Client: The site on this DUF4430 domain-containing protein mixes greasy side chains with charged loops and exposed backbone. How does a minibinder cover the grease while satisfying the polar groups?

The target sequence is MENEMLFGRPNSRTRINIDIFINFGNDEIFHKKIQAKPGISALDALAEVAQIDYLPDDSATAHHGAMVTGINGFKVDLHHFWMYYAFMNDQPGWSLPMCTPDSFAITGDCRLGWRYHTKADEADTLRYGPLYSSSCINKIRRCGRQF

The starting binder is EELSRDEFIREISEFLEEVVELYDDVDPNFVFRAVLIVIIYTAAVLAGSKEYDYEREGNRLIIKLFFRDGEVITIEISLDDDGKLRFRIERRRR

The two are predicted to dock like this:
Amino acid sequence: MENEMLFGRPNSRTRINIDIFINFGNDEIFHKKIQAKPGISALDALAEVAQIDYLPDDSATAHHGAMVTGINGFKVDLHHFWMYYAFMNDQPGWSLPMCTPDSFAITGDCRLGWRYHTKADEADTLRYGPLYSSSCINKIRRCGRQF
Amino acid sequence: EELSRDEFIREISEFLEEVVELYDDVDPNFVFRAVLIVIIYTAAVLAGSKEYDYEREGNRLIIKLFFRDGEVITIEISLDDDGKLRFRIERRRR
């Protein structure tokens, strides 16, 4: 092995910390913190912690952006879909990014929340954030129907 | 297991009717992305669509689904001046 001489210290800020949360909508929330180079996409960050399905999965058609259609076997269907949310340290709370996850470049420490939505809980997700339990939200709605 | 074209149209119509009813007062960016994901996945996985294209023009999303038999299904979702979502489905053969 050649000399392990380091001229100058490695830049400890060449990595960012990303907390990745995946809410599968069945009272199950997955969390893992990763370290990545600045500029990693939200899609690539997710791929570090989960098996993902997405369309288009061909680089020739990727100009439309990638759509996540499955995480760890929880696939999109007529009643479920995946959305991602970001909580950037320089912003007040969760936001719904305007771009597809392959185009969302992460340049600083943050949280990413992936939520397995049903059609009925999207408004509550914007109110409560992506990590709330769908069953809790559904109980609130059922109680509200009992006037 | 594979939906016929008529079954696909019926399922998508029911989904979009539910979107129009339940997704009122929601960020259009969220709604258009949700609609896009569900429709394209359903078309590709359940109905045998081989190719798709889409374009967003302000408050209008247009989705084209291409099928092996040469049929093209065009789905338009839009937000009108009153802030109400509406949709249209058109079938055309090449």

Consultant: The binder's second helix lies across the target's M67, V76, L78, F81 and M83. Its first helix and the following loop meet the target's K119 and E122, and its first strand meets the target's H64. All structures and verdicts here are computed, with no experiment behind them. Each mutant is compared with the incumbent, the best design so far.

Client: In the model, does A34V tighten or loosen the complex?

Consultant: Neither; the prediction is about the same, so the incumbent stays. Alanine and valine at this second-helix position both touch the target's F81. Small contacts come and go elsewhere, and the added bulk seems tolerated without being useful.

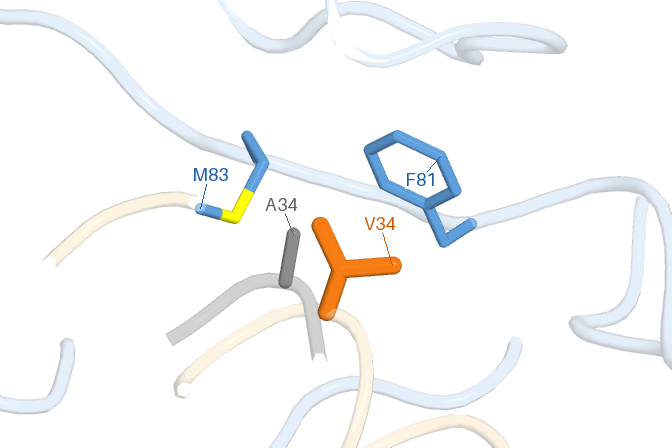
A34V beside the target's F81 and M83, with the old side chain gray, the new one orange and target residues blue. These views use one predicted model apiece and draw its polar contacts as dashes; the description keeps to bonds found in a majority of the models.

Client: Is F30Y predicted to be better, worse or a tie?

Consultant: Worse. The binder's F30, on the second helix, nestles among the target's F81, M83, L96, H117 and E122. With tyrosine there is no reliable docking. Perhaps this largely nonpolar pocket cannot fit or satisfy a hydroxyl.

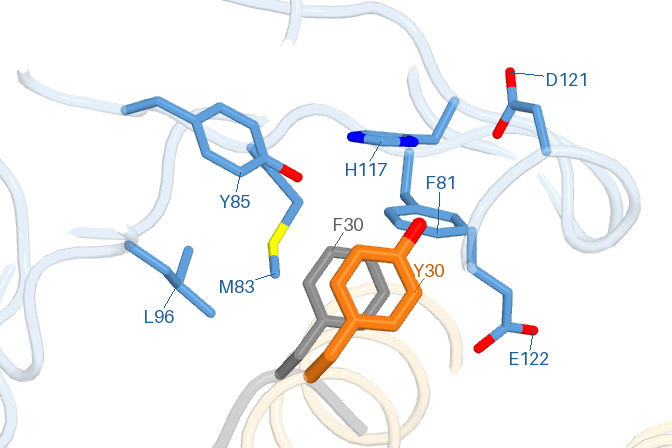
F30Y among the target's F81, M83, L96, H117 and E122.

Client: Take V26R, A34F, I37V and Y41H together: do they help, hurt or make no difference?

Consultant: They hurt the prediction badly. In the incumbent, the loop residue V26 touches the target's E122, while along the helix A34 meets F81, I37 meets M67 and V76, and Y41 meets T69 and V76. The mutant has no trustworthy placement. Crowding at 34 or thinner packing at 37 and 41 could be responsible, but I cannot separate them.

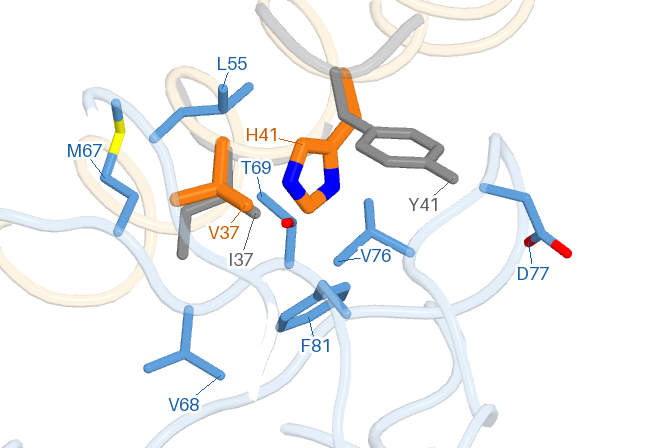
Y41H and I37V laid onto the earlier design's pose, near the target's M67, T69 and V76.

Client: Does R33P tighten or loosen the modelled complex?

Consultant: It loosens it greatly, leaving the binder's position uncertain. R33, on the second helix, rests against the target's M83 and hydrogen-bonds to the backbone of P97, M98 and C99. Proline cannot donate those bonds and may also distort the helix.

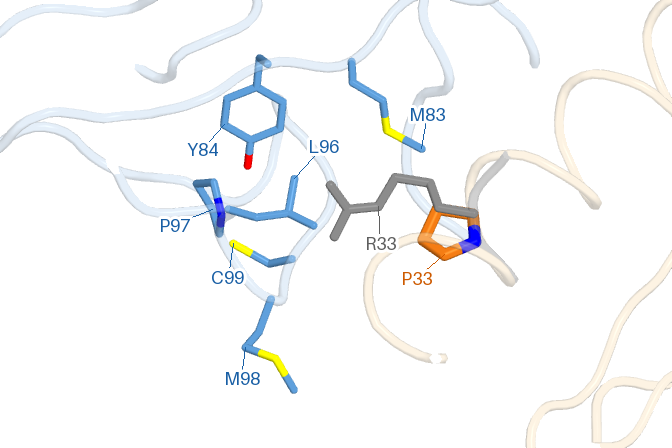
R33P laid onto the earlier design's pose, by the target's M83, P97, M98 and C99.

Client: How would you tag E11K with T42I: better, worse or tie?

Consultant: Better in the model, and both enter the incumbent. Position 11, on the first helix, touches the target's L78 before and after. On the second helix, I42 keeps threonine's contact with L78 and adds the target's D77. More nonpolar cover for L78 could help, as could a positive charge near an acidic loop; neither mutation is isolated.

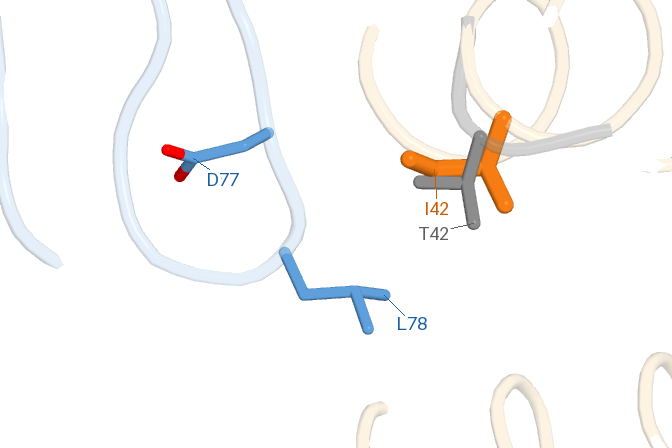
T42I next to the target's D77 and L78.

Client: What rating do Y23M, N29H, R33T and E51K get as a set?

Consultant: They are predicted to hurt severely, with no dependable complex. The binder's loop residue Y23 bonds to the target's K119 backbone, its helical N29 touches M98, and its strand residue E51 has no lasting contact. Threonine at 33 is probably too short to replace arginine's backbone bonds, but this group cannot convict any one mutation.

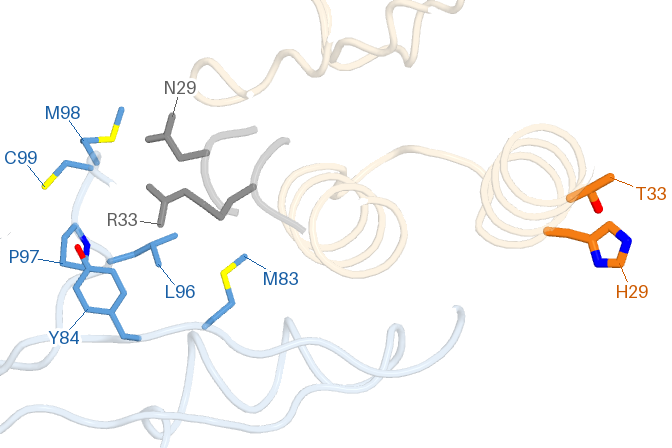
R33T and N29H laid onto the earlier design's pose, near the target's M83, L96, P97 and M98.

Client: Is the computed complex tighter or looser with I37T?

Consultant: Looser. Isoleucine, in the middle of the second helix, spans the target's M67 and V76; threonine keeps only M67. A shorter, more polar side chain apparently covers this greasy patch less well.

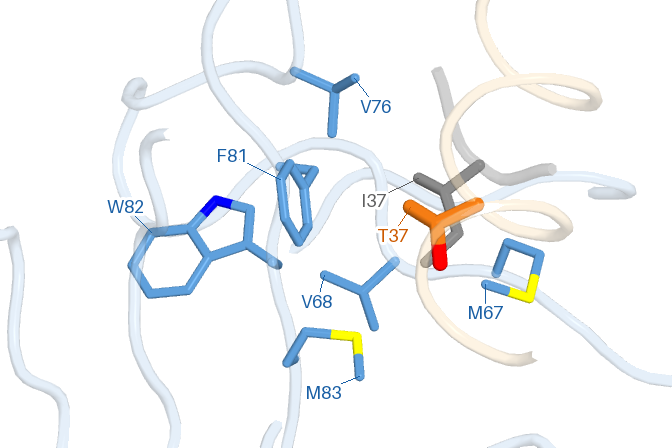
I37T near the target's M67, V76 and F81.

Client: Better, worse or tie for D27Y?

Consultant: Far worse, by prediction, with no credible docking. The binder's D27 only grazes the target's E122, so the contacts do not explain it. Aspartate just ahead of a helix often stabilizes its start, which is one possibility.

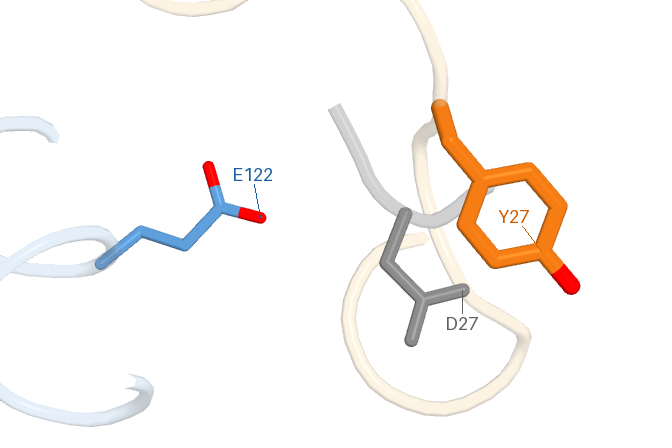
D27Y laid onto the earlier design's pose, near the target's E122.

Client: Is R33D helpful, harmful or neutral?

Consultant: Very harmful in the model, which no longer settles on a complex. Arginine reaches past the target's M83 to bond with the P97 and M98 backbone. Aspartate is short and negative, so it likely offers those carbonyl oxygens nothing.

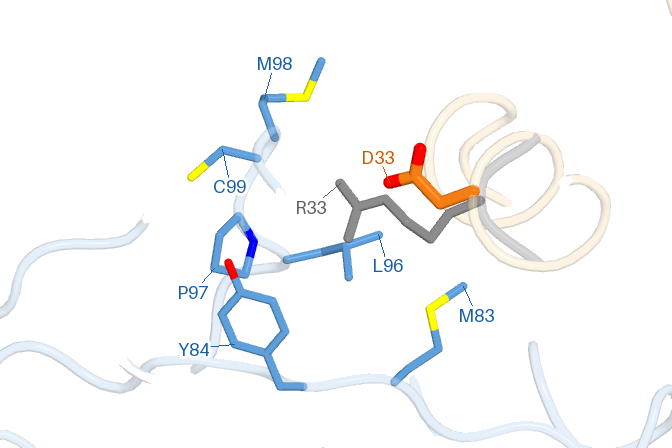
R33D laid onto the earlier design's pose, by the target's M83, P97 and M98.

Client: Do E18A, Y23W, F30L and E51M together tighten or loosen things?

Consultant: They loosen the predicted complex drastically, and no clear placement remains. Alanine cannot make the salt bridge from the binder's first helix to the target's K119, tryptophan enlarges the loop residue beside that lysine, and leucine may underfill F30's pocket. Position 51 has no steady partner to lose. The blame cannot be divided.

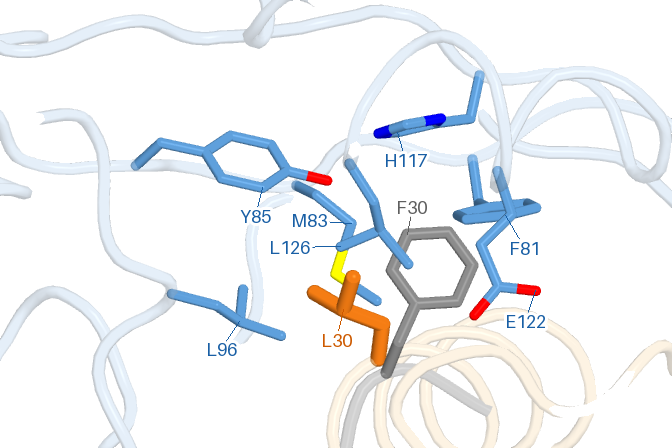
F30L laid onto the earlier design's pose, among the target's F81, M83, L96 and H117.

Client: Which tag goes on N29Q with R33E?

Consultant: Worse, as computed. The binder's Q29 still touches the target's M98, and E33 still lies against M83, but the bonds to the P97 and M98 backbone vanish. That fits the other substitutions at 33, although N29Q may contribute.

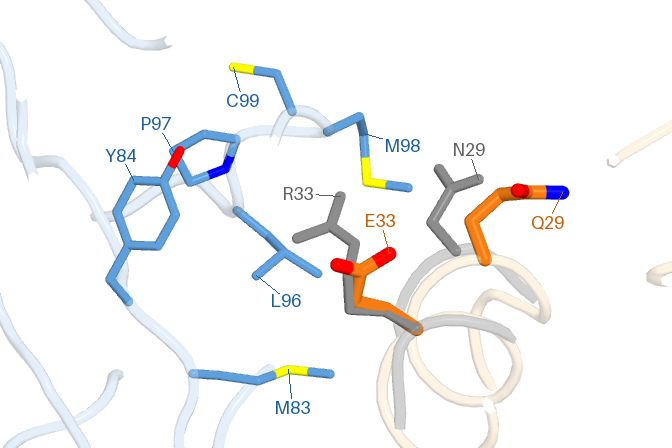
R33E and N29Q near the target's M83, P97 and M98.

Client: And how do you rate N29H alone?

Consultant: It helps the prediction and joins the incumbent. At the start of the second helix, asparagine touches only the target's M98. Histidine keeps that, reaches L96 and hydrogen-bonds to the P97 backbone. Its ring seems to supply both a packing surface and a polar partner, though it also appears in an earlier group that fares badly.

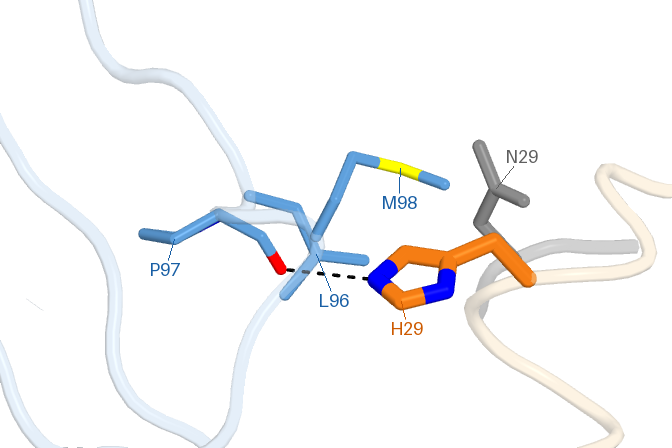
N29H beside the target's L96, P97 and M98.

Client: Does I42V tighten or loosen the complex?

Consultant: It tightens it in the model, so valine is carried forward. Both side chains touch the target's D77 and L78, leaving the gain unexplained by contacts. The smaller one may simply sit more comfortably against that loop.

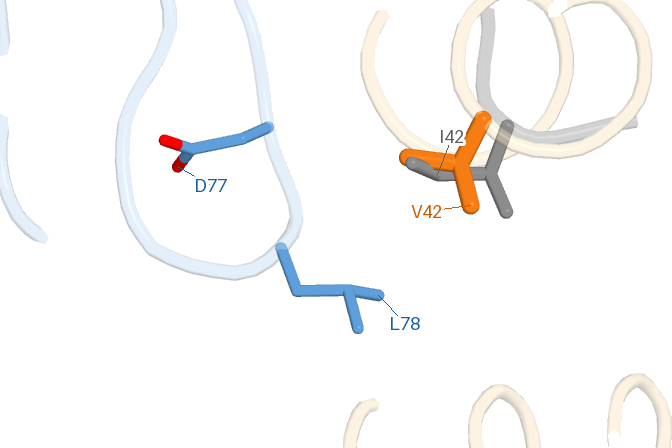
I42V against the target's D77 and L78.

Client: What about V26K: better, worse or tie?

Consultant: The prediction is worse. Valine in the binder's loop touches the target's E122, whereas lysine finds no stable partner despite the opposite charge. The binder also loses hydrogen bonds from Y23 to the target's K119 and from Y54 to its H64. Nearby opposite charges do not guarantee a salt bridge.

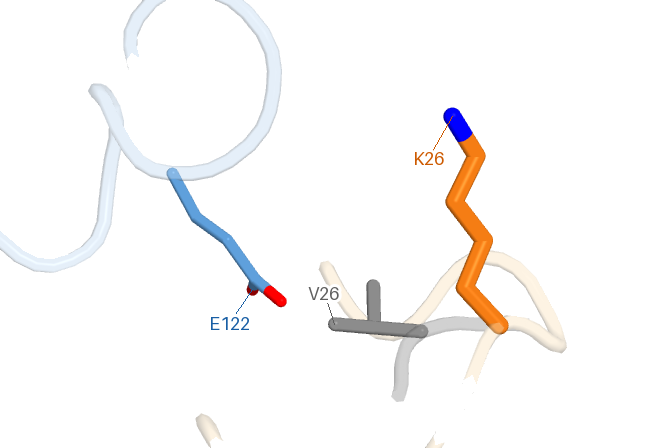
V26K near the target's E122.

Client: Do E18A, Y23F, R33K and Y52Q help, hurt or leave things level?

Consultant: They hurt the modelled interface greatly. A18 loses the salt bridge to the target's K119, and F23 touches that lysine without bonding to its backbone. K33 keeps M83 and the bond to P97 but drops the bond to M98. On the first strand, Q52 gives up the target's P56 and M67 and merely brushes D58. Several losses coincide, so their shares are unknown.

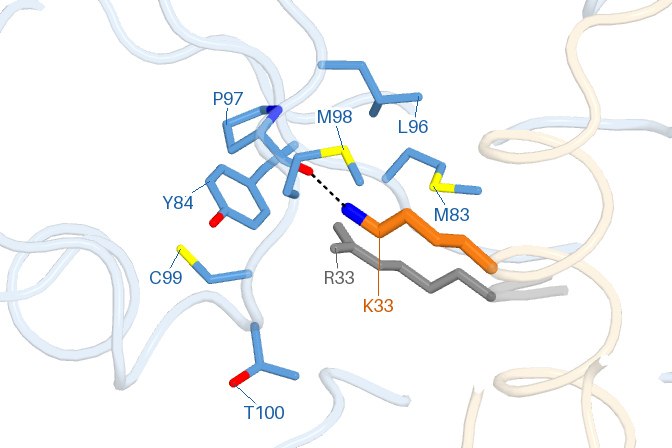
R33K by the target's M83, P97 and M98.

Client: Tighter or looser with Y52E?

Consultant: Much looser, according to the prediction. The binder's Y52 lies against the target's M67 and hydrogen-bonds to the P56 backbone. Glutamate holds no contact, and the binder's Y23 also loses its bond to the target's K119. As with glutamine, losing the ring probably matters, and the target's D57 and D58 may repel the acid.

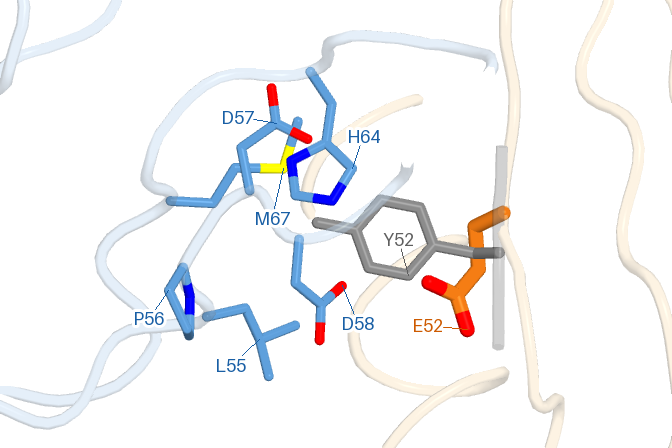
Y52E near the target's P56, D57, D58 and M67.

Client: How would you tag Y54L?

Consultant: Far worse in the model. On the same strand, Y54 both leans on the target's H64 and hydrogen-bonds with it. Leucine keeps the touch but loses the bonds, and a new contact from the binder's Y52 to H64 does not make up for it. Nonpolar bulk alone appears insufficient here.

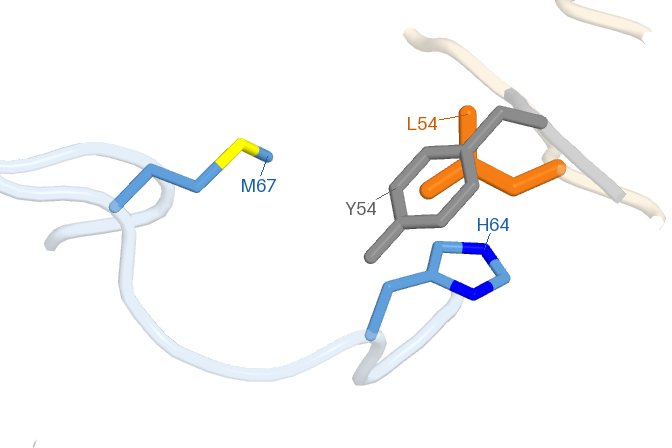
Y54L beside the target's H64 and M67.

Client: Rate Y23M, V26K, I62V and I75V together.

Consultant: They help the prediction, and all are kept. In the binder's loop, M23 still touches the target's K119 without the backbone bond, while K26 trades contact with E122 for a hydrogen bond to the D121 backbone. The binder's F30 also loses E122. Positions 62 and 75, on the second and third strands, have no steady target contact before or after. Since V26K alone scores worse, its effect seems to depend on its companions, perhaps through a rearranged loop, but none earns individual credit.

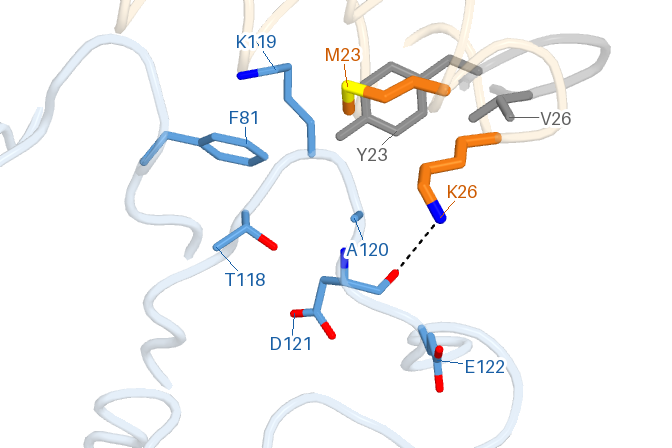
Y23M and V26K near the target's K119, D121 and E122.

Client: Which design comes out best overall?

Consultant: That mutant, carrying E11K, Y23M, V26K, N29H, T42V, I62V and I75V relative to the start. It is predicted to be far better than the starting binder, with a confidently modelled interface.

Its sequence is EELSRDEFIRKISEFLEEVVELMDDKDPHFVFRAVLIVIIYVAAVLAGSKEYDYEREGNRLVIKLFFRDGEVITVEISLDDDGKLRFRIERRRR

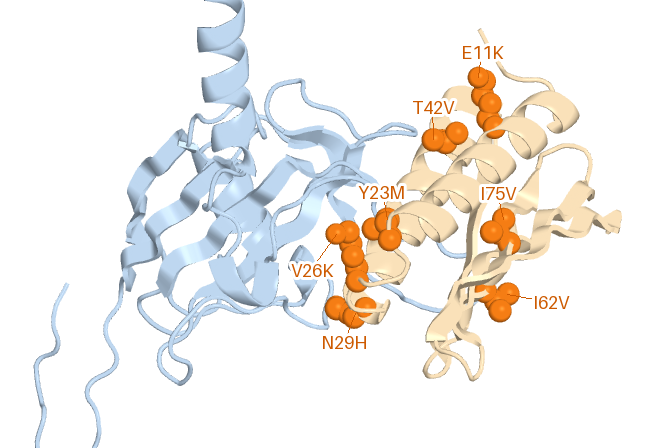
The whole final complex, with the target pale blue, the binder pale orange and side chains that differ from the start as orange spheres.

Client: So what does this target want from a binder?

Consultant: The predictions favor a helix with a nonpolar face: phenylalanine at 30 in the pocket around the target's F81, M83 and L96, isoleucine at 37 across M67 and V76, alanine or valine at 34, and valine at 42 against L78. Next to that face, they favor arginine at 33 and histidine at 29, bonding to the target's backbone around P97.

On the binder's strand, they favor tyrosines at 52 and 54, by the target's P56 to H64 loop and M67. Keeping E18 paired with the target's K119, and Y41 against its T69 and V76, looks sensible, though those change only in groups.

They disfavor a hydroxyl at 30 or 37, proline or acids at 33, loss of either strand tyrosine, and tyrosine in place of D27. Lysine at 26 is favored only alongside the mutations that accompany it in the best design.